User: The target is YdaF, a putative bacterial ribosomal N-acetyltransferase: MITLRDFKQQDAPHIIKTLNDEQVTRFLSSKIPFPYTQADADWWINQGAKNGIIKAIIVNEQFAGCIGITPGEFEYSRSGEIGYWLNNHFWGQGIITHAITQICDEAFKNSNLNRIFGAVFAGNTGSIKALTKCGFEAEAILKQAIYKDGVFYDSHIFSKLK

The starting design is a 79-residue minibinder: MSEEEFNRSLAFAKRNLKNLKSEERIEIWIERFVKKFPDEKDRKRFFSRVRKDAKEFFRKNPFDEGLKKLFLKLAKKQI

The two are predicted to dock like this:
């Protein structure tokens, strides 16, 4: 059973364990601290996760990861960027596709967003497949737009309209 | 591990040297890279390179002397 809820303080040990795993963070923003500490988790739970439509992913009452949609600013305010991560224990089980579908439906129903998009590192085939299954369309490829840890990546833009 | 993955791991490690501002952060950092390189030969090679990069980083950037010494000591133990 997959549910989305607000983060709770009890999630902190699980966030810390998950975000100190480089395999999980490889295709995520370098804004995520490493090493990831209790103070980082406290900040996320109490402040960071409140800057958008951001939820903990719960699988059979276990913390599995994070999914969120962050609205843009100014002229982009009706467009939101989706992002997500799962503890690797939960990979390959269709969990992320359920979470994406659920949060997009809630966002389109309960906010003023007209467009949701994901920017995916080239080579992140799991994320590309998940977004495609959820009705996102390939919109653009931003050539070599991402530079992380000594490597250039194309950024694949997928989008879904209300 | 491929040479490409090794170099990516070094770049990741180097980018995060600036975050080693407490004993807790240093301990997590060391633990995670030890886990990432279970093979002794790979681990010795990785930490030899990281220690060299860290010395250069600390030379260019102000850093707490105690934390600097702790990190270099713990990294050396892996070599």
């Amino acid at each position: 059973m997959i549910t989305l809820r607000d983060f709770k303080q009890q999630d902190a040990p699980h966030i810390i364990k998950t975000l100190n795993d480089e395999q999980v963070t490889r295709f995520l923003s370098s804004k995520i601290p490493f090493p990831y500490t209790q103070a980082d988790a406290d900040w996320w739970i109490n402040q960071g996760a409140k800057n958008g439509i951001i939820k903990a992913i719960i699988v059979n009452e276990q913390f599995a990861g994070c999914i969120g949609i962050t609205p843009g600013e100014f002229e982009y305010s009706r467009s939101g960027e989706i992002g997500y991560w799962l503890n690797n224990h939960f990979w390959g089980q269709g969990i992320i596709t359920h979470a994406i579908t659920q949060i997009c439906d809630e966002a389109f129903k309960n906010s003023n967003l007209n467009r949701i998009f994901g920017a995916v590192f080239a080579g992140n085939t799991g994320s590309i497949k998940a977004l495609t299954k959820c009705g996102f369309e390939a919109e653009a490829i931003l050539k070599q737009a991402i530079y992380k840890d000594g490597v250039f990546y194309d950024s694949h833009i997928f989008s879904k309209l209300k | 591990m491929s040479e490409e993955e090794f170099n990516r791991s070094l770049a990741f490690a180097k980018r995060n040297l600036k975050n080693l501002k407490s004993e807790e952060r240093i301990e997590i950092w060391i633990e995670r890279f030890v886990k990432k390189f279970p093979d002794e030969k790979d681990r010795k090679r990785f930490f030899s390179r990281v220690r060299k990069d860290a010395k250069e980083f600390f030379r260019k950037n102000p850093f707490d002397e105690g934390l600097k010494k702790l990190f270099l000591k713990l990294a050396k133990k892996q070599i």

Where do they meet?

Reply: The binder's first two helices cover a target loop carrying Phe34 and Pro35. Binder Phe12, Ile28, Trp29 and Phe33 gather on this hydrophobic patch, while binder Arg15, Arg25 and Lys36 form salt bridges with target Asp149, Asp40 and Glu22, respectively. All structures and outcomes here are a structural model's predictions, plausible but untested by experiment.

User: Taking the best design so far as the parent, what does Arg25 to Lys do?

Reply: The mutant ranks lower. Arg25, on helix 2, lies against target Pro35 and Thr37, hydrogen-bonds to the Pro35 backbone and pairs with Asp40. Lysine keeps the charge, but this mutant cannot be placed reliably on the target, so contacts cannot explain the drop.

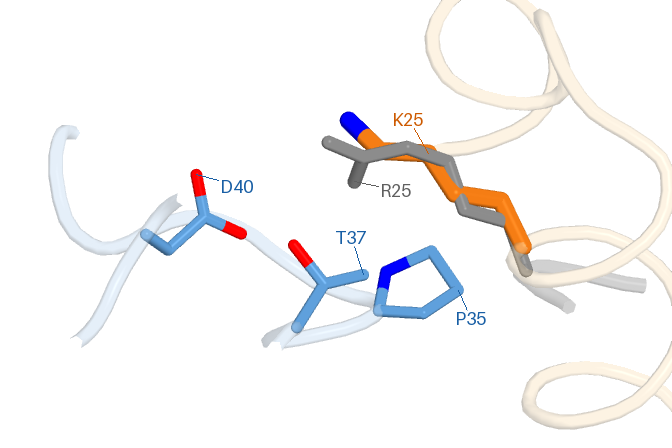
Binder Arg25 (gray) to Lys (orange), with target Pro35, Thr37 and Asp40 in blue. In every panel, a dashed line is a polar contact in that particular model; some don't hold up in repeat predictions, and the text doesn't count them.

User: What about Phe12 to Arg, on helix 1?

Reply: Computed binding is about level, and the parent stays. Arginine touches target Glu22, Phe34 and Asp149 as the ring does, suggesting that its long side chain can fill similar space. Binder Arg8 gains salt bridges to Glu22 and Asp149, with no net benefit.

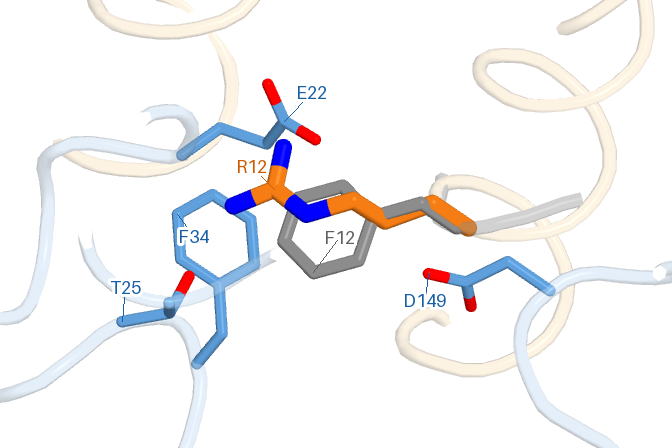
Phe12 to Arg, beside target Glu22, Thr25, Phe34 and Asp149.

User: And Glu24 to Thr?

Reply: It underperforms in silico. Glu24, on helix 2, rests against target Thr37, whereas threonine makes no lasting contact. The shorter, branched side chain probably lacks the reach.

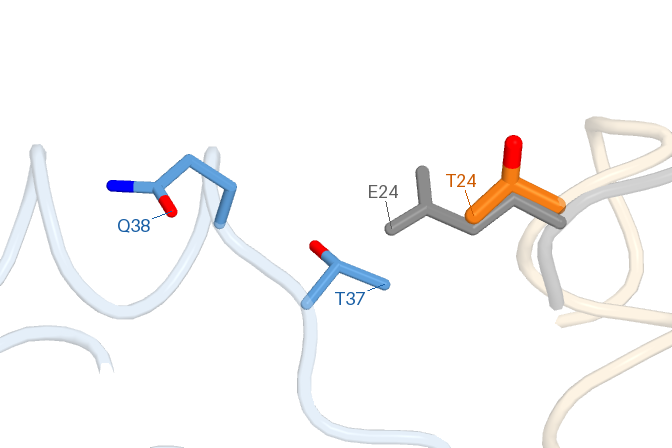
Glu24 to Thr, with target Thr37 and Gln38.

User: How does Arg32 to His fare?

Reply: It is a better predicted binder and becomes the parent. On helix 2, histidine keeps arginine's hydrogen bond to the target Asn20 backbone and its contact with Phe34. It trades packing against Asn20 for a hydrogen bond to target Glu22. A compact polar ring may suit this spot between an acid and an aromatic residue.

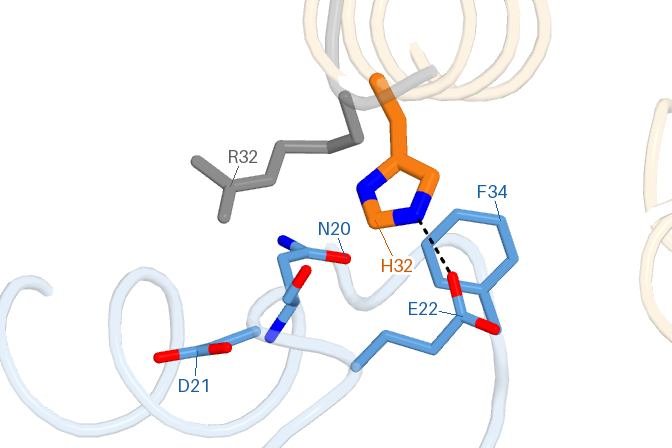
Arg32 to His, with target Asn20, Asp21, Glu22 and Phe34.

User: With His32 in place, what does Phe12 to Arg do?

Reply: Computed binding goes down. Arg12 keeps the ring's three target neighbors and adds a salt bridge to Glu22, but binder His32 loses its hydrogen bond to that glutamate. The two side chains may compete for it in this mutant.

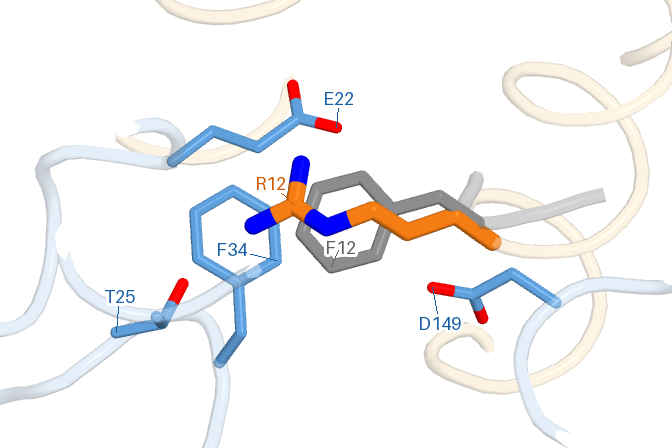
Phe12 to Arg, near target Glu22, Thr25, Phe34 and Asp149.

User: What happens with Leu17 to Phe?

Reply: The ranking is essentially unchanged, so leucine stays. Neither side chain at this helix 1 position steadily touches the target, which likely explains the indifference.

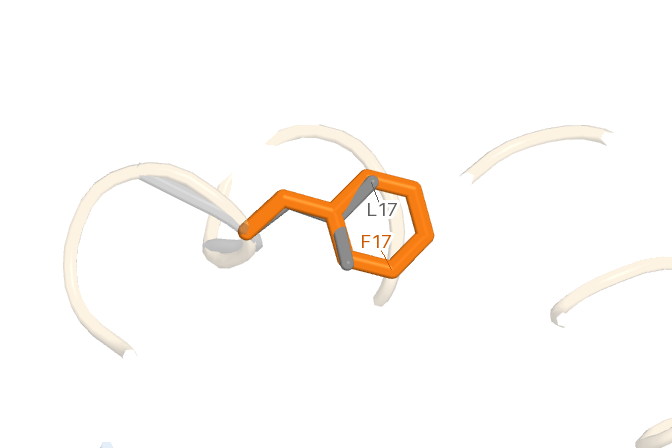
Leu17 to Phe, with no target residue near enough to draw.

User: And His32 to Tyr?

Reply: The calculation disfavors it. Tyrosine lies against target Asn20, Glu22 and Phe34, but histidine's hydrogen bonds to the Asn20 backbone and Glu22 side chain give way to one with the Glu22 backbone. The longer ring may fit this polar edge less well.

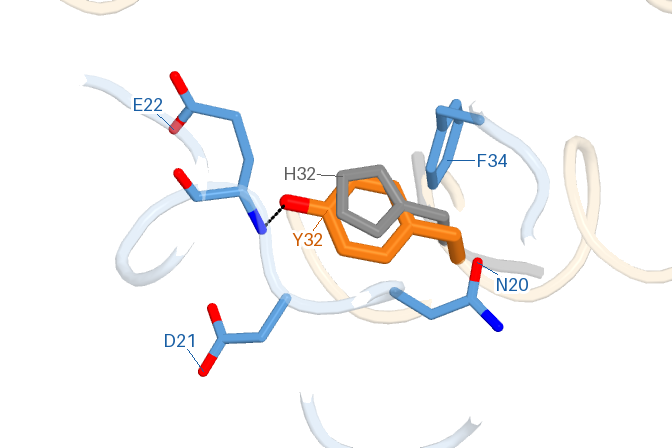
His32 to Tyr, with target Asn20, Asp21, Glu22 and Phe34.

User: What does reversing a charge, Arg8 to Asp, do?

Reply: It gives a poorer predicted binder. Arg8, on helix 1, sits near the like charge of target Arg26, so an acid might seem attractive, yet aspartate finds no steady partner. Contacts shift too: binder Ala11 and Phe12 leave target Asp149, while binder Glu24 and Ile28 gain contacts with target Gln38 and Thr37. Aspartate may be too short, and poorly matched to the site's acids.

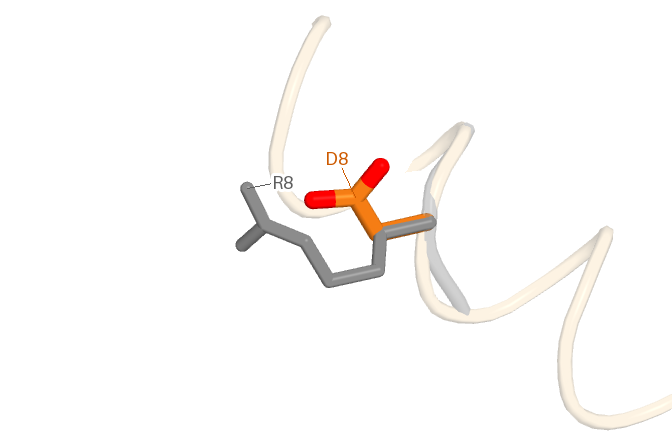
Arg8 to Asp, with the old binder overlaid on the new pose and no target residue near enough to draw.

User: What about Phe12 to Lys, Arg15 to Gln and His32 to Asn together?

Reply: This mutant ranks far lower. In the parent, Phe12 and His32 both touch target Glu22 and Phe34, and Arg15 pairs with target Asp149. The mutant has no dependable modelled placement, and the loss cannot be assigned to any one mutation.

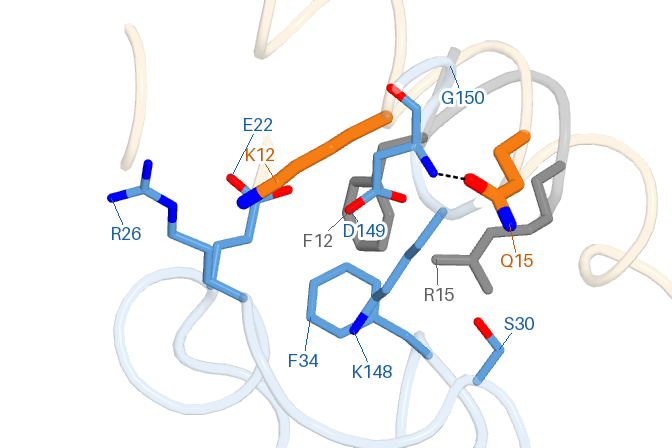
Phe12 to Lys and Arg15 to Gln, with target residues including Glu22, Phe34 and Asp149.

User: And Arg8 to Gln, Arg15 to Glu and Arg25 to Met?

Reply: Computed binding goes down sharply, and how the mutant sits is uncertain. Three positive charges disappear, including the partners of target Asp149 and Asp40, and a negative one arrives. That plausibly mismatches an acidic site, though the individual effects cannot be separated.

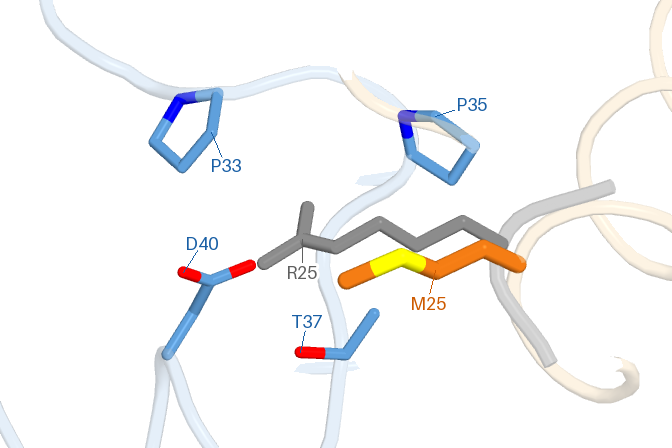
Arg25 to Met, with target Pro33, Pro35, Thr37 and Asp40.

User: How does Trp29 to Phe do?

Reply: It outperforms the parent in silico and is carried forward with His32. Tryptophan, on helix 2, touches target Phe34 and Pro35, while phenylalanine touches only Pro35. Binder Arg8 also gains a salt bridge to target Asp149. The smaller ring may let the helices settle more comfortably, despite making less contact itself.

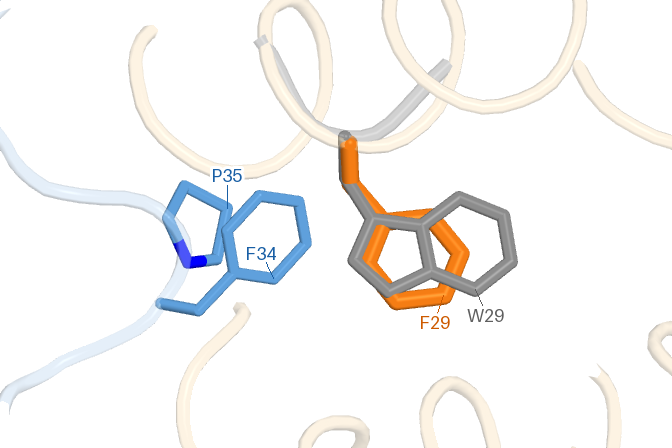
Trp29 to Phe, with target Phe34 and Pro35.

User: And next door, Phe33 to Trp?

Reply: It is strongly disfavored by the calculation. Phe33 rests on target Phe34, but tryptophan meets Glu22 instead, and binder Arg8 loses its salt bridges to target Glu22 and Asp149. The extra bulk seems to spoil the aromatic pairing and disturb helix 1.

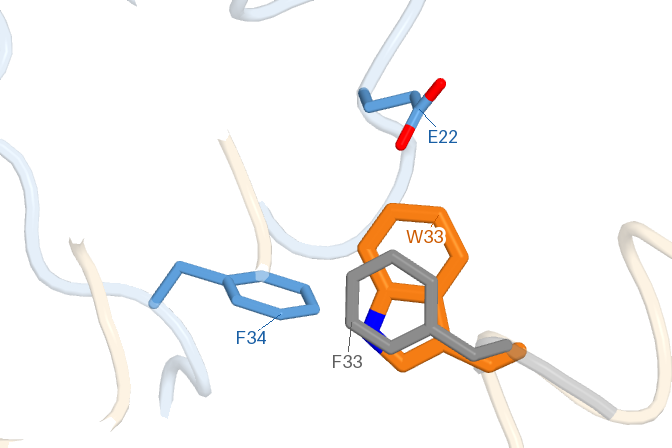
Phe33 to Trp, with target Glu22 and Phe34.

User: What does His32 to Tyr do alongside Phe29?

Reply: It ranks lower. Tyrosine keeps contact with target Phe34 and adds Asn20, but bonds to the backbone of Glu22 in place of its side chain. Binder Arg8 loses target Asp149, and binder Arg15 loses target Ser30, again suggesting that the larger ring fits awkwardly.

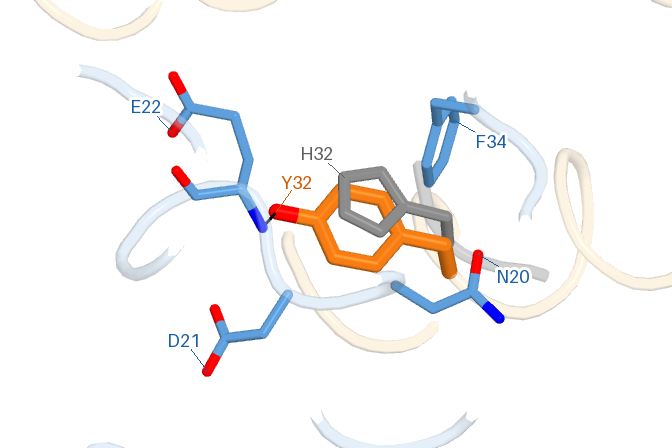
His32 to Tyr, beside target Asn20, Asp21, Glu22 and Phe34.

User: What about Ala11 to Asn?

Reply: Predicted binding holds about steady, and alanine stays. Asparagine keeps this helix 1 position's contact with target Asp149 and extends to Gly150, while binder Arg25 gains a hydrogen bond to target Thr37. These additions bring no evident advantage.

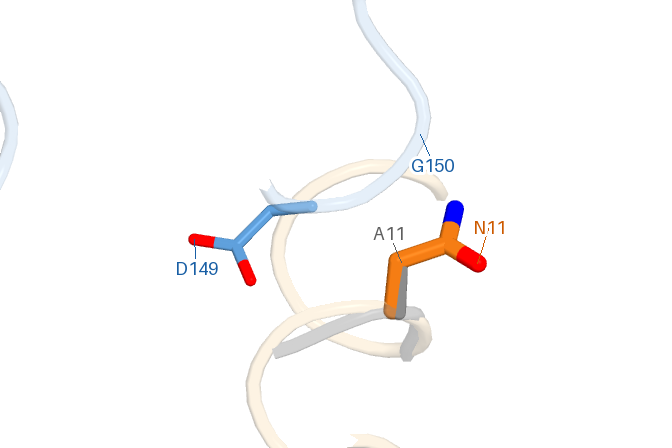
Ala11 to Asn, with target Asp149 and Gly150.

User: And Arg15 to Gln by itself?

Reply: The mutant is a far poorer predicted binder. Arg15, on helix 1, touches target Ser30 and pairs with Asp149, despite the nearby target Lys148. Neutral glutamine only grazes Asp149, and both salt bridges of binder Arg8 vanish. The charge at position 15 probably anchors this stretch of helix.

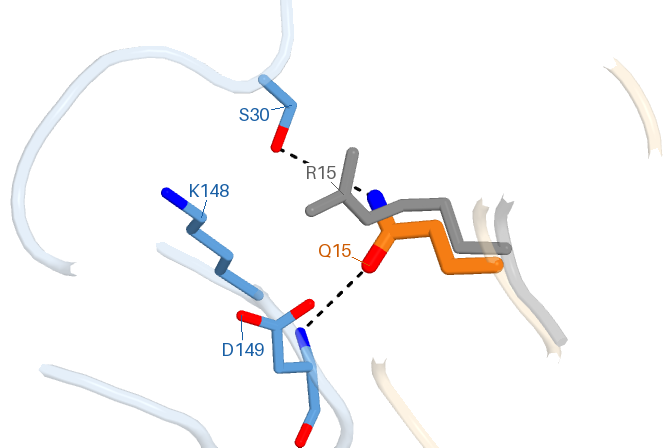
Arg15 to Gln, with target Ser30, Lys148 and Asp149.

User: What comes of combining Phe12 to Arg, Ile28 to Ala and His32 to Tyr?

Reply: The combination underperforms by a wide margin in silico. Local contacts hardly explain it: Arg12 gains a salt bridge to target Glu22 and a hydrogen bond to Thr25, Ala28 still touches target Pro35, and Tyr32 retains contacts with Glu22 and Phe34. Binder Arg8 does lose both salt bridges, which may matter, but no single mutation can be blamed.

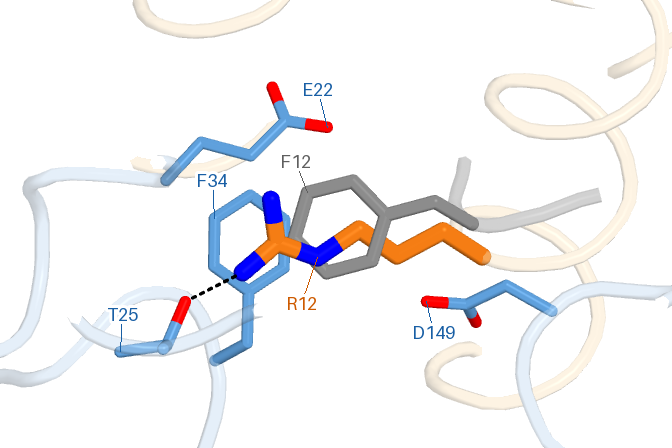
Phe12 to Arg, with target Glu22, Thr25, Phe34 and Asp149.

User: How about Arg8 to Asn?

Reply: Computed binding falls. In this parent Arg8 bridges target Glu22 and Asp149, and asparagine holds neither. As with aspartate, binder Ala11 and Phe12 come away from Asp149. Both mutants suggest that length and positive charge are useful here.

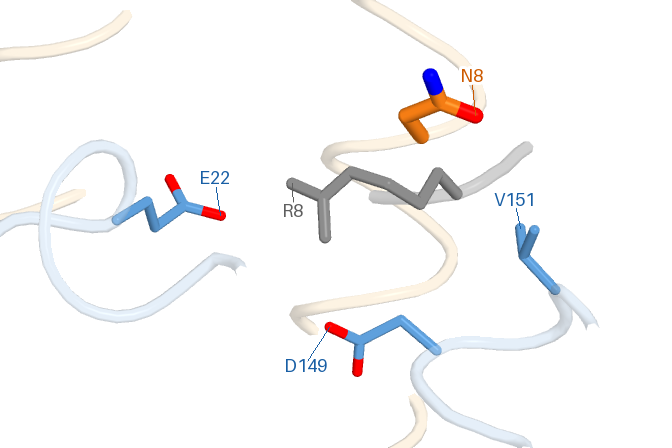
Arg8 to Asn, with target Glu22, Asp149 and Val151.

User: And Phe12 to Arg, Arg25 to Lys and Arg51 to Tyr together?

Reply: This mutant is favored by the calculation and becomes the parent. Arg12 keeps the ring's contacts and adds a salt bridge to target Glu22, this time without displacing the bonds of binder His32 or Arg8. Lys25 reproduces arginine's contacts with target Pro35, Thr37 and Asp40, though binder Arg15 loses target Ser30. Position 51, on helix 3, has no steady target contact before or after. Neither Arg12 nor Lys25 helps alone in earlier parents, and Tyr51 is never tried alone, so the credit belongs to the set.

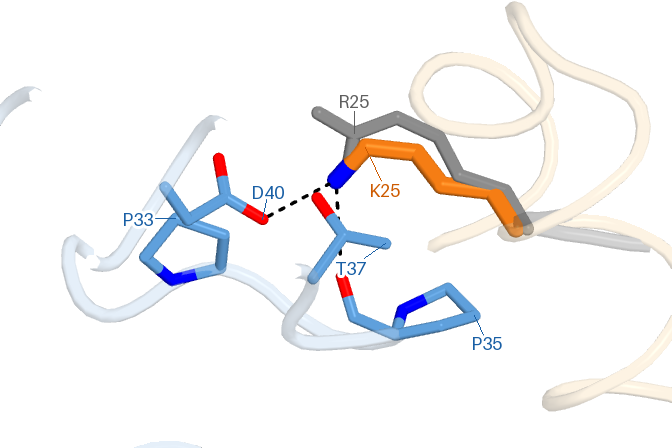
Arg25 to Lys, with target Pro33, Pro35, Thr37 and Asp40.

User: Which design is best overall?

Reply: That one, which ranks far higher than the start and has a confidently predicted interface. It carries Arg12, Lys25, Phe29, His32 and Tyr51: MSEEEFNRSLARAKRNLKNLKSEEKIEIFIEHFVKKFPDEKDRKRFFSRVYKDAKEFFRKNPFDEGLKKLFLKLAKKQI

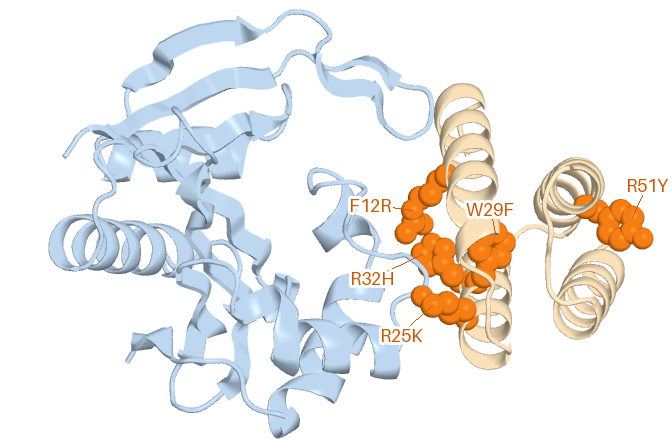
The final complex, with the target pale blue, the binder pale orange and the changed side chains as orange spheres.

User: What does this target want from a binder?

Reply: The predictions favor moderately sized hydrophobic side chains on target Phe34 and Pro35, bordered by positive charges. On helix 1, that means Arg15 for target Asp149 and Arg8 for both Asp149 and Glu22. Position 12 takes phenylalanine or, in some settings, arginine.

On helix 2, they favor phenylalanine at 29 and 33, histidine at 32 to bond with target Glu22, and the reach of glutamate at 24. Position 25 suits a long cation facing target Asp40, with lysine favored only in combination.

The changes to avoid are shorter neutral or acidic residues at 8 and 15, and larger rings at 29, 32 and 33. Extra contacts alone do not ensure better predicted binding, and a mutation's effect can shift with the residues around it.